# Fitting a nanobody to a sensor histidine kinase

The surface this nanobody covers on its target, a sensor histidine kinase, consists of one face of a helix, the loop after it and a neighboring strand. It mixes nonpolar side chains with polar and charged ones.

Target sequence: DTLVPGTAAEHVVAVLREALSNVVRHSHATRAEVSVEVAAGGLTLLVSDNGVGLGEGGRRSGLRNIEERAGRLGGSVELESAEEGGTRLHWRIPL

Starting nanobody: QVQLVESGGGLVQPGGRLRLSCAASGFTDKFRLVQWYRQSPGTERELVAAILWGLGLTDYGDSVKGRFTISRDNAKTTVYLEMNSLKPEDTATYYCSAGVEDGTYWGRGTQVTVSS

Predicted structure:
């Protein structure tokens, strides 16, 4: 496992909880992949799923919370729809 | 040969309790997203509960939140659904599903009937 500072770990768990809700309750996904990478002074969280895209029926309040958390930490959020279906969430913060 | 086998269903009175199990066998890959769904005749499948296997994070459908609990046994690749305060509306066939790297697998389901 990559070593993650304690305060960063709390934020990662909070983001994952919101992302899980989006994946299972709103995108109807049956598969999801989570990865965490710490490199070059930053942390990147990637969450991808095989459900419907958030732009067609996802919950905006969950995404807003994820975006606000990144903003407070000086990071960014990117959300992509895959052509074959599903969503990829890129959440990045500086360490 | 991979399999998911649900068990623990049955007939129970309103207000009753049941525990469902979903036992996995033959899997060589780690589970990622594992879920319970339910379906009544003539309806679409409804999410009941979900768990991210590695982290243990859970979520629930609105109709069962507070009454049902999903959990896992890390050592045995088994998922449980504890169902409390059962209502006639919970009557359905309950299915487990497990997402792994190469696909999503489903069990055959176990029947839960809540009737007075």
């Amino acid at each position: 496992d990559t070593l993650v500072p304690g305060t960063a770990a709390e934020h990662v768990v909070a983001v994952l909880r919101e992302a899980l809700s989006n994946v299972v309750r709103h995108s109807h996904a049956t598969r999801a992949e989570v990865s965490v990478e710490v490199a070059a002074g930053g942390l990147t969280l990637l969450v991808s799923d095989n459900g419907v895209g958030l732009g067609e029926g996802g919950r905006r309040s969950g995404l807003r919370n994820i975006e606000e958390r990144a903003g407070r930490l000086g990071g960014s959020v990117e959300l992509e729809s895959a052509e074959e279906g599903g969503t990829r969430l890129h959440w990045r913060i500086p360490l | 040969q991979v399999q998911l086998v649900e068990s623990g269903g049955g007939l129970v009175q309103p207000g009753g309790r049941l525990r469902l199990s979903c036992a996995a066998s033959g899997f060589t890959d780690k589970f990622r997203l594992v879920q319970w769904y339910r379906q009544s005749p003539g309806t679409e499948r409804e999410l009941v509960a979900a768990i991210l296997w590695g982290l243990g994070l859970t979520d629930y459908g609105d109709s069962v939140k507070g009454r049902f609990t999903i959990s896992r046994d890390n050592a045995k690749t088994t998922v449980y659904l504890e169902m409390n305060s059962l209502k006639p509306e919970d009557t359905a066939t309950y299915y487990c599903s497990a997402g792994v790297e190469d696909g999503t697998y489903w069990g055959r389901g176990t029947q839960v009937t809540v009737s007075s």

All structures and changes in binding here come from computation, not measurement. Each variant is made from the best design so far, and its edits carry forward only if it does better. Numbering is sequential along each chain and follows no antibody scheme. Edited residues always belong to the binder.

## Variant 1: Q35V and L57V

Problem: Q35 in CDR1 hydrogen-bonds to the backbone of target A29, and L57 in CDR2 rests against target L16 and R17. True or false: Q35V with L57V would boost affinity.

Solution: False; predicted affinity drops sharply, and no reliable pose emerges. Valine cannot make glutamine's hydrogen bond and has less reach than leucine, so either edit could be responsible.

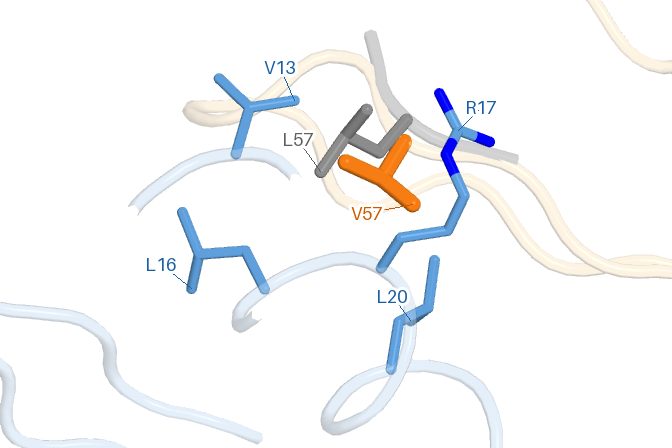
L57V is overlaid on the earlier pose, with the old side chain gray, the new one orange, and target V13, L16, R17 and L20 blue. Only one of the repeated predictions is pictured each time, with dashes for its possible hydrogen bonds; the description keeps to bonds found in a majority of the models.

## Variant 2: L52T and L55F

Problem: In CDR2, L52 contacts target L20, while L55 grazes target L16. Estimate whether L52T with L55F improves, impairs or maintains binding.

Solution: It likely impairs binding severely. The model cannot place this variant with confidence. Small, polar threonine may cover the nonpolar helix face poorly, though phenylalanine's bulk could also interfere.

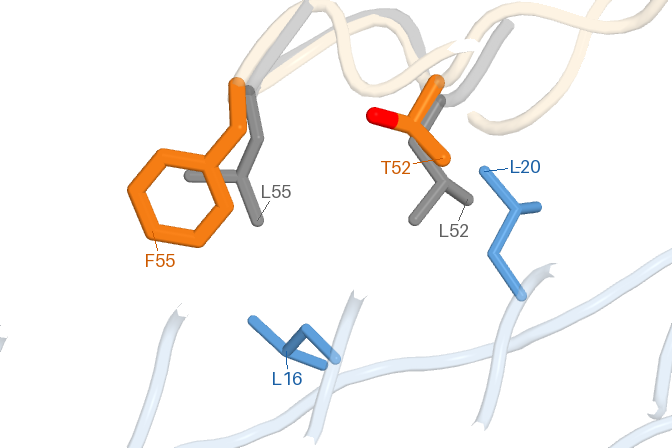
L52T and L55F are overlaid on the earlier pose beside target L16 and L20.

## Variant 3: L33S and T58F

Problem: L33 in CDR1 nestles among target V24, T30, R31 and A32, while T58 in CDR2 skims target R17 and L20. Is the L33S, T58F variant worth synthesizing for tighter binding?

Solution: No, it is predicted to bind far worse. Its contacts are uncertain, but serine plausibly leaves a gap where leucine fills the space between helix and loop. T58F may contribute too.

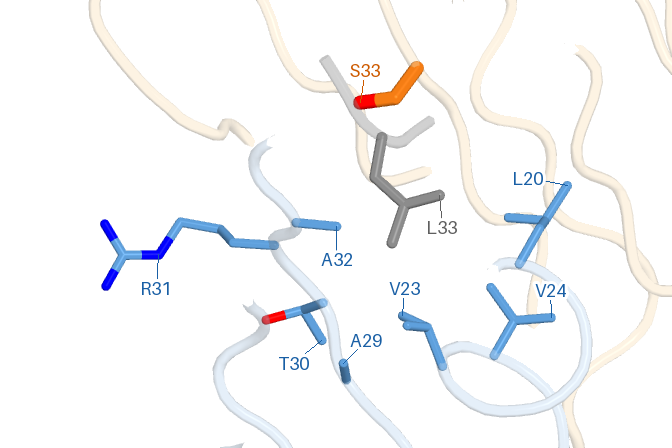
L33S is overlaid on the earlier pose near target V24, T30, R31 and A32.

## Variant 4: R32F and E101Q

Problem: R32 in CDR1 forms a salt bridge with target E33, and E101 in CDR3 lightly touches target R31. Does R32F with E101Q represent an improvement?

Solution: No, it is a predicted regression. Both edits remove a charge near an oppositely charged target residue, but without a dependable pose the cause remains open.

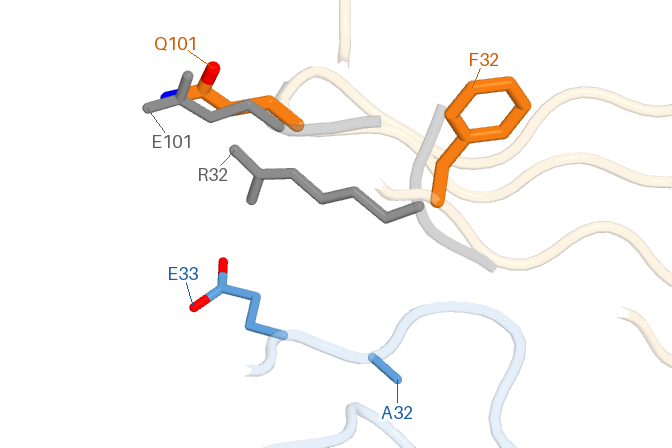
R32F and E101Q appear with target A32 and E33.

## Variant 5: L33W and L57D

Problem: Binder L33 lies against target V24 and T30 through A32, and binder L57 against target L16 and R17. Weaker or stronger: the binder with L33W and L57D?

Solution: Much weaker, by prediction, with no convincing placement. Tryptophan may be too large for leucine's space. Aspartate could in principle pair with target R17, but it also brings charge toward nonpolar target L16.

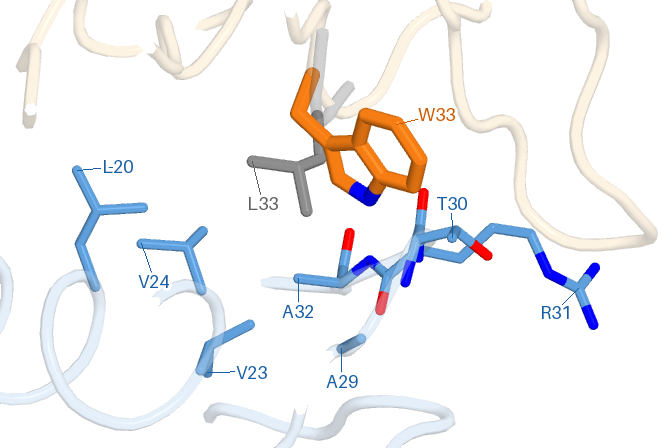
L33W is overlaid on the earlier pose near target V24, T30, R31 and A32.

## Variant 6: R32G and V34F

Problem: Binder R32 pairs with target E33, while binder V34, also in CDR1, has no lasting target contact. Tell me if R32G with V34F compromises binding.

Solution: It doesn't; predicted binding strengthens, and this becomes the best design so far. G32 only brushes target T30 and R31, and F34 makes no consistent contact. The gains appear nearby: binder D29 forms a salt bridge with target R31, and binder F31 makes a backbone-to-backbone hydrogen bond with target A32.

Glycine's flexibility may let CDR1 settle along the strand, although F34 could also reshape the loop. The variant comes out ahead despite losing the bridge to target E33, the packing of binder L52 and D59 against target L20, and that of binder L57 against target R17.

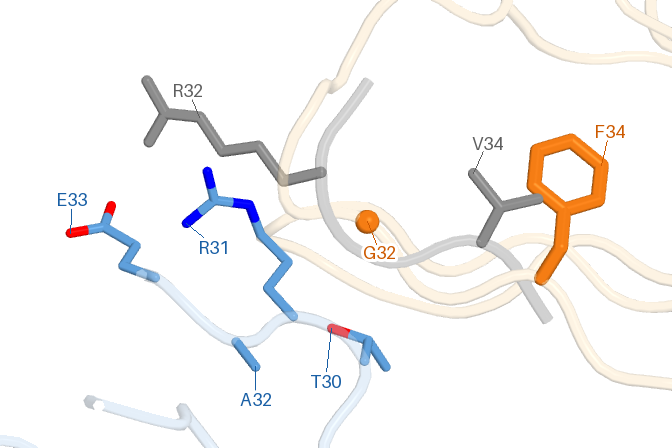
R32G and V34F appear with target T30, R31, A32 and E33.

## Variant 7: G32S and G99Q

Problem: In the design now carrying G32 and F34, G32 brushes target T30 and R31, and G99 in CDR3 just reaches target T30. True or false: G32S with G99Q would boost affinity.

Solution: False; computed affinity falls steeply. The binder adopts a different pose, with Q99 against target L20 and S32 lacking a stable contact. The earlier fit may leave little room for a side chain at one or both positions.

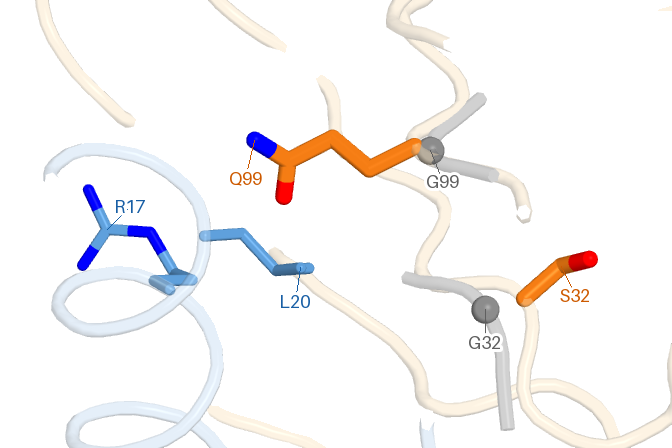
G32S and G99Q appear with target R17 and L20, with the old binder overlaid on the new pose.

## Variant 8: L57Q and G99S

Problem: Binder L57 leans on target L16, and binder G99 sits at the edge of target T30. Estimate whether L57Q with G99S improves, impairs or maintains binding.

Solution: It is expected to impair binding greatly, and the pose is unresolved. Glutamine's amide may be a poor partner for target L16, and even serine may crowd position 99.

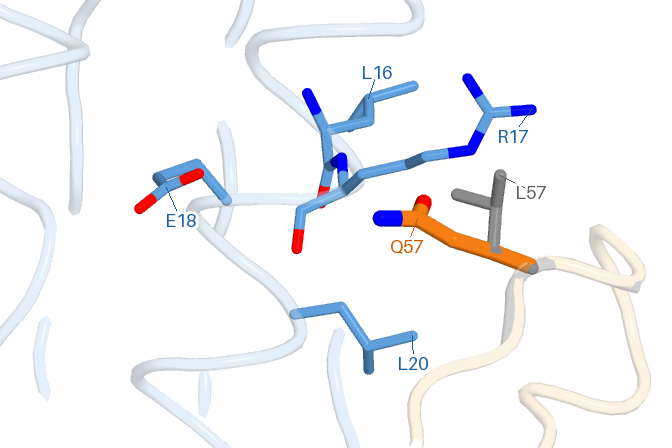
L57Q is overlaid on the earlier pose near target L16, R17, E18 and L20.

## Variant 9: F31R and D59Y

Problem: Binder F31 lies along target A32, E33 and V34, with its backbone bonded to A32. D59 in CDR2 hydrogen-bonds to target S21 and pairs with target R25. Is the F31R, D59Y variant worth making for tighter binding?

Solution: No, modelled binding is far worse, with no trustworthy pose. Tyrosine cannot keep the salt bridge, and arginine adds positive charge near target R31. Both changes plausibly suit this arginine-rich surface poorly.

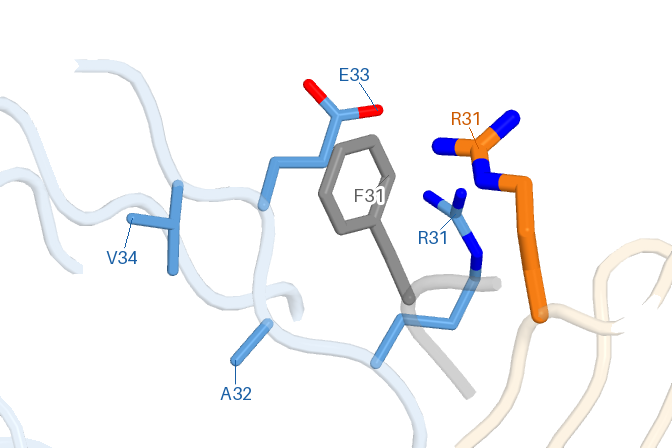
F31R is overlaid on the earlier pose beside target R31, A32, E33 and V34.

## Variant 10: D29P and F31L

Problem: Binder D29 forms a salt bridge with target R31, and binder F31 covers the target strand from A32 to V34. Does D29P with F31L improve binding?

Solution: No, the prediction is a step back. P29 has no steady partner, and L31 retains only target V34. Binder L33 and V100 lose hydrogen bonds to target T30, while binder Q35 and T104 gain bonds to target A29 and T30, respectively. Those gains apparently cannot offset a looser hold on the loop and strand.

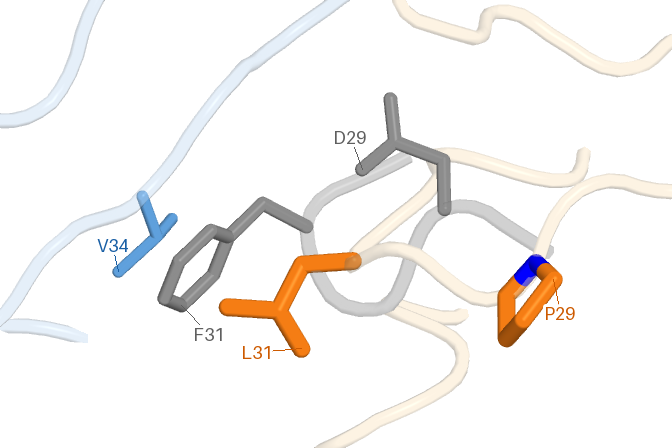
D29P and F31L appear with target V34, with the old binder overlaid on the new pose.

## Variant 11: D29S and V100P

Problem: Binder D29 pairs with target R31, and V100 in CDR3 makes a backbone hydrogen bond to target T30. Weaker or stronger: the binder with D29S and V100P?

Solution: Far weaker in the prediction, which yields no clear pose. Serine lacks aspartate's charge, while proline restricts the backbone and removes its amide hydrogen. Either could loosen the grip on the target loop.

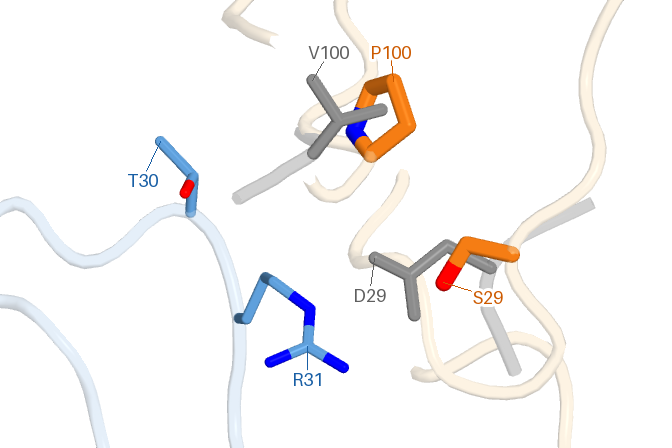
D29S and V100P are overlaid on the earlier pose beside target T30 and R31.

## Variant 12: F31L and V100P

Problem: Binder F31 spans target A32 to V34, and the backbone of binder V100 bonds to target T30. Tell me if F31L with V100P compromises binding.

Solution: Yes, predicted binding is badly compromised, and the contacts cannot be read reliably. Both variants containing V100P fare very poorly, which casts suspicion on the proline, though neither tests it alone.

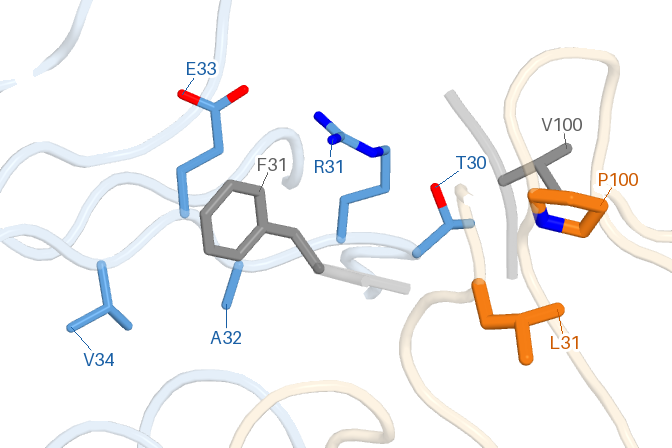
F31L and V100P are overlaid on the earlier pose along target T30 through V34.

## Variant 13: D59Y and G99L

Problem: Binder D59 engages target S21 and R25, while binder G99 scarcely meets target T30. True or false: D59Y with G99L would raise affinity.

Solution: False; expected affinity is much lower, with no credible pose. Losing aspartate's charge beside target R25 and adding bulk in place of glycine are both plausible causes.

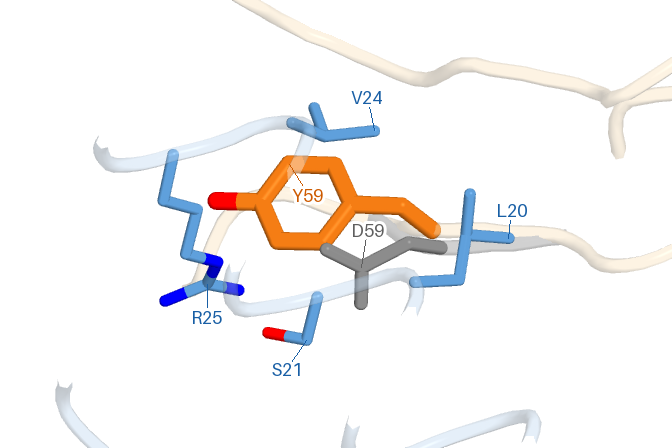
D59Y is overlaid on the earlier pose near target L20, S21, V24 and R25.

## Variant 14: L33Y and E101K

Problem: Binder L33 touches target T30, and their backbones share a hydrogen bond. Binder E101 contacts target R31 and makes a backbone hydrogen bond to target N50. Estimate whether L33Y with E101K improves, impairs or maintains binding.

Solution: A large impairment is predicted, and the binder's placement is uncertain. Tyrosine may crowd the target loop, and lysine may be repelled by target R31.

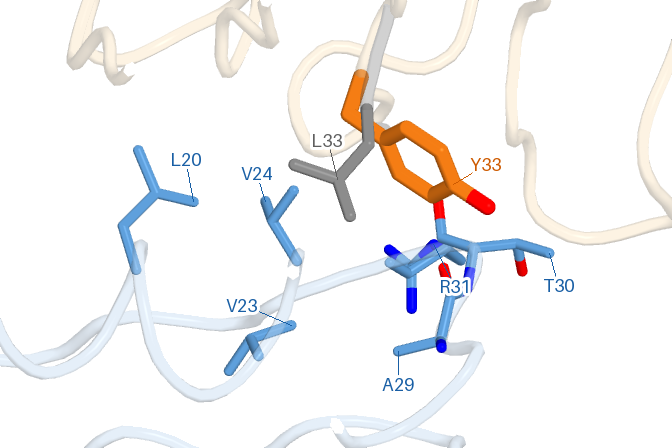
L33Y is overlaid on the earlier pose near target V24, A29, T30 and R31.

## Variant 15: L52W and L57Y

Problem: Binder L52 contacts target A32, and binder L57 contacts target L16. Is the L52W, L57Y variant worth synthesizing for tighter binding?

Solution: Yes, it is predicted to bind better, and it becomes the best design so far. W52 reaches target L20, V23, V24, R31 and A32, while Y57 covers target L16, R17 and L20. Elsewhere, binder L55 shifts from target V34 to L16, and binder T104 gains a hydrogen bond to target T30. Binder L47 and Y60 lose contact with target V24 and R25, respectively.

The broad rings probably cover the nonpolar surface more fully than leucines do, with tryptophan bridging helix and strand. The credit belongs to the pair.

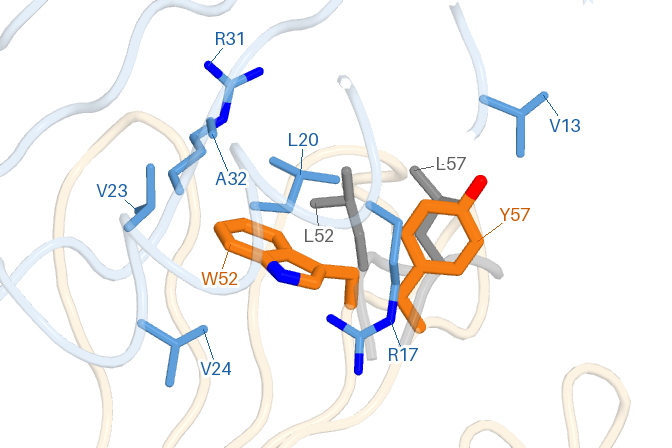
L52W and L57Y appear with target V13, R17, L20, V23, V24, R31 and A32.

## Variant 16: D29N and L33I

Problem: With W52 and Y57 in place, binder D29 still pairs with target R31. Binder L33 touches target V24 and T30, bonding to the latter's backbone. Does D29N with L33I represent an improvement?

Solution: No, it is a large predicted regression, without a reliable pose. Both edits roughly preserve size, but asparagine removes a charge and isoleucine branches closer to the backbone. Charge, exact shape or both seem to matter here.

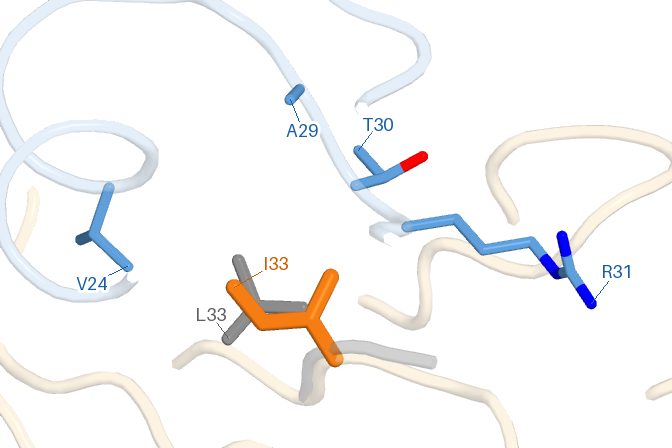
L33I is overlaid on the earlier pose near target V24, A29, T30 and R31.

## Variant 17: Y57M and D59L

Problem: Binder Y57 covers target L16, R17 and L20, and binder D59 bonds to target S21 and R25. Weaker or stronger: the binder with Y57M and D59L?

Solution: Much weaker, as modelled. M57 touches target V13, L16 and R17 but misses L20. L59 rests against target V24 and R25 without the hydrogen bond or salt bridge, and binder A50 loses target V24. Nonpolar contact seems a poor substitute for those polar bonds, though losing the ring may also matter.

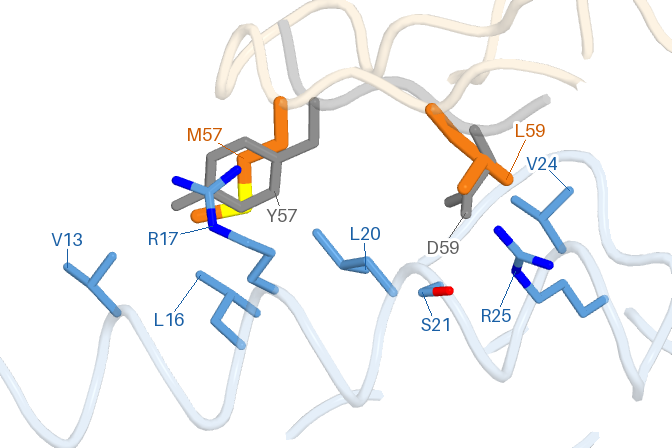
Y57M and D59L appear with target V13, L16, R17, L20, S21, V24 and R25.

## What this target wants from a binder

The best design overall is variant 15, which carries R32G, V34F, L52W and L57Y. It is predicted to bind far better than the start, and its interface is modelled with confidence.

Final nanobody: QVQLVESGGGLVQPGGRLRLSCAASGFTDKFGLFQWYRQSPGTERELVAAIWWGLGYTDYGDSVKGRFTISRDNAKTTVYLEMNSLKPEDTATYYCSAGVEDGTYWGRGTQVTVSS

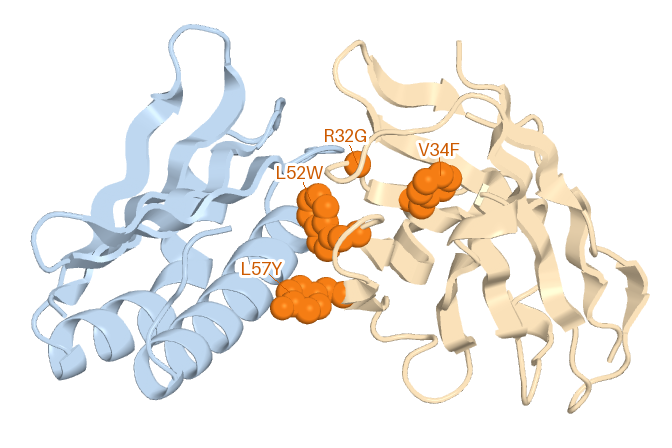
The final complex shows the target in pale blue and the binder in pale orange, with side chains that differ from the start as orange spheres.

On the target helix, the predictions favor large aromatics at binder positions 52 and 57, covering target L16, L20, V23 and V24 with support from binder A50 and L55. They also favor aspartate at binder position 59, facing target S21 and R25.

Along the loop and strand, they favor acidic D29 against target R31, with aromatic F31 and nonpolar L33 pairing their backbones with target A32 and T30. Binder G32 and F34 may enable that fit, while binder E101 and T104 add contacts to target R31 and T30.

Because the edits come in pairs, preferences at single positions remain inferences. With that caution, the predictions argue against removing the binder's negative charges at 29 and 59, replacing F31 or L33, shrinking the side chains at 52 and 57, adding a side chain at 99, or placing proline at 100.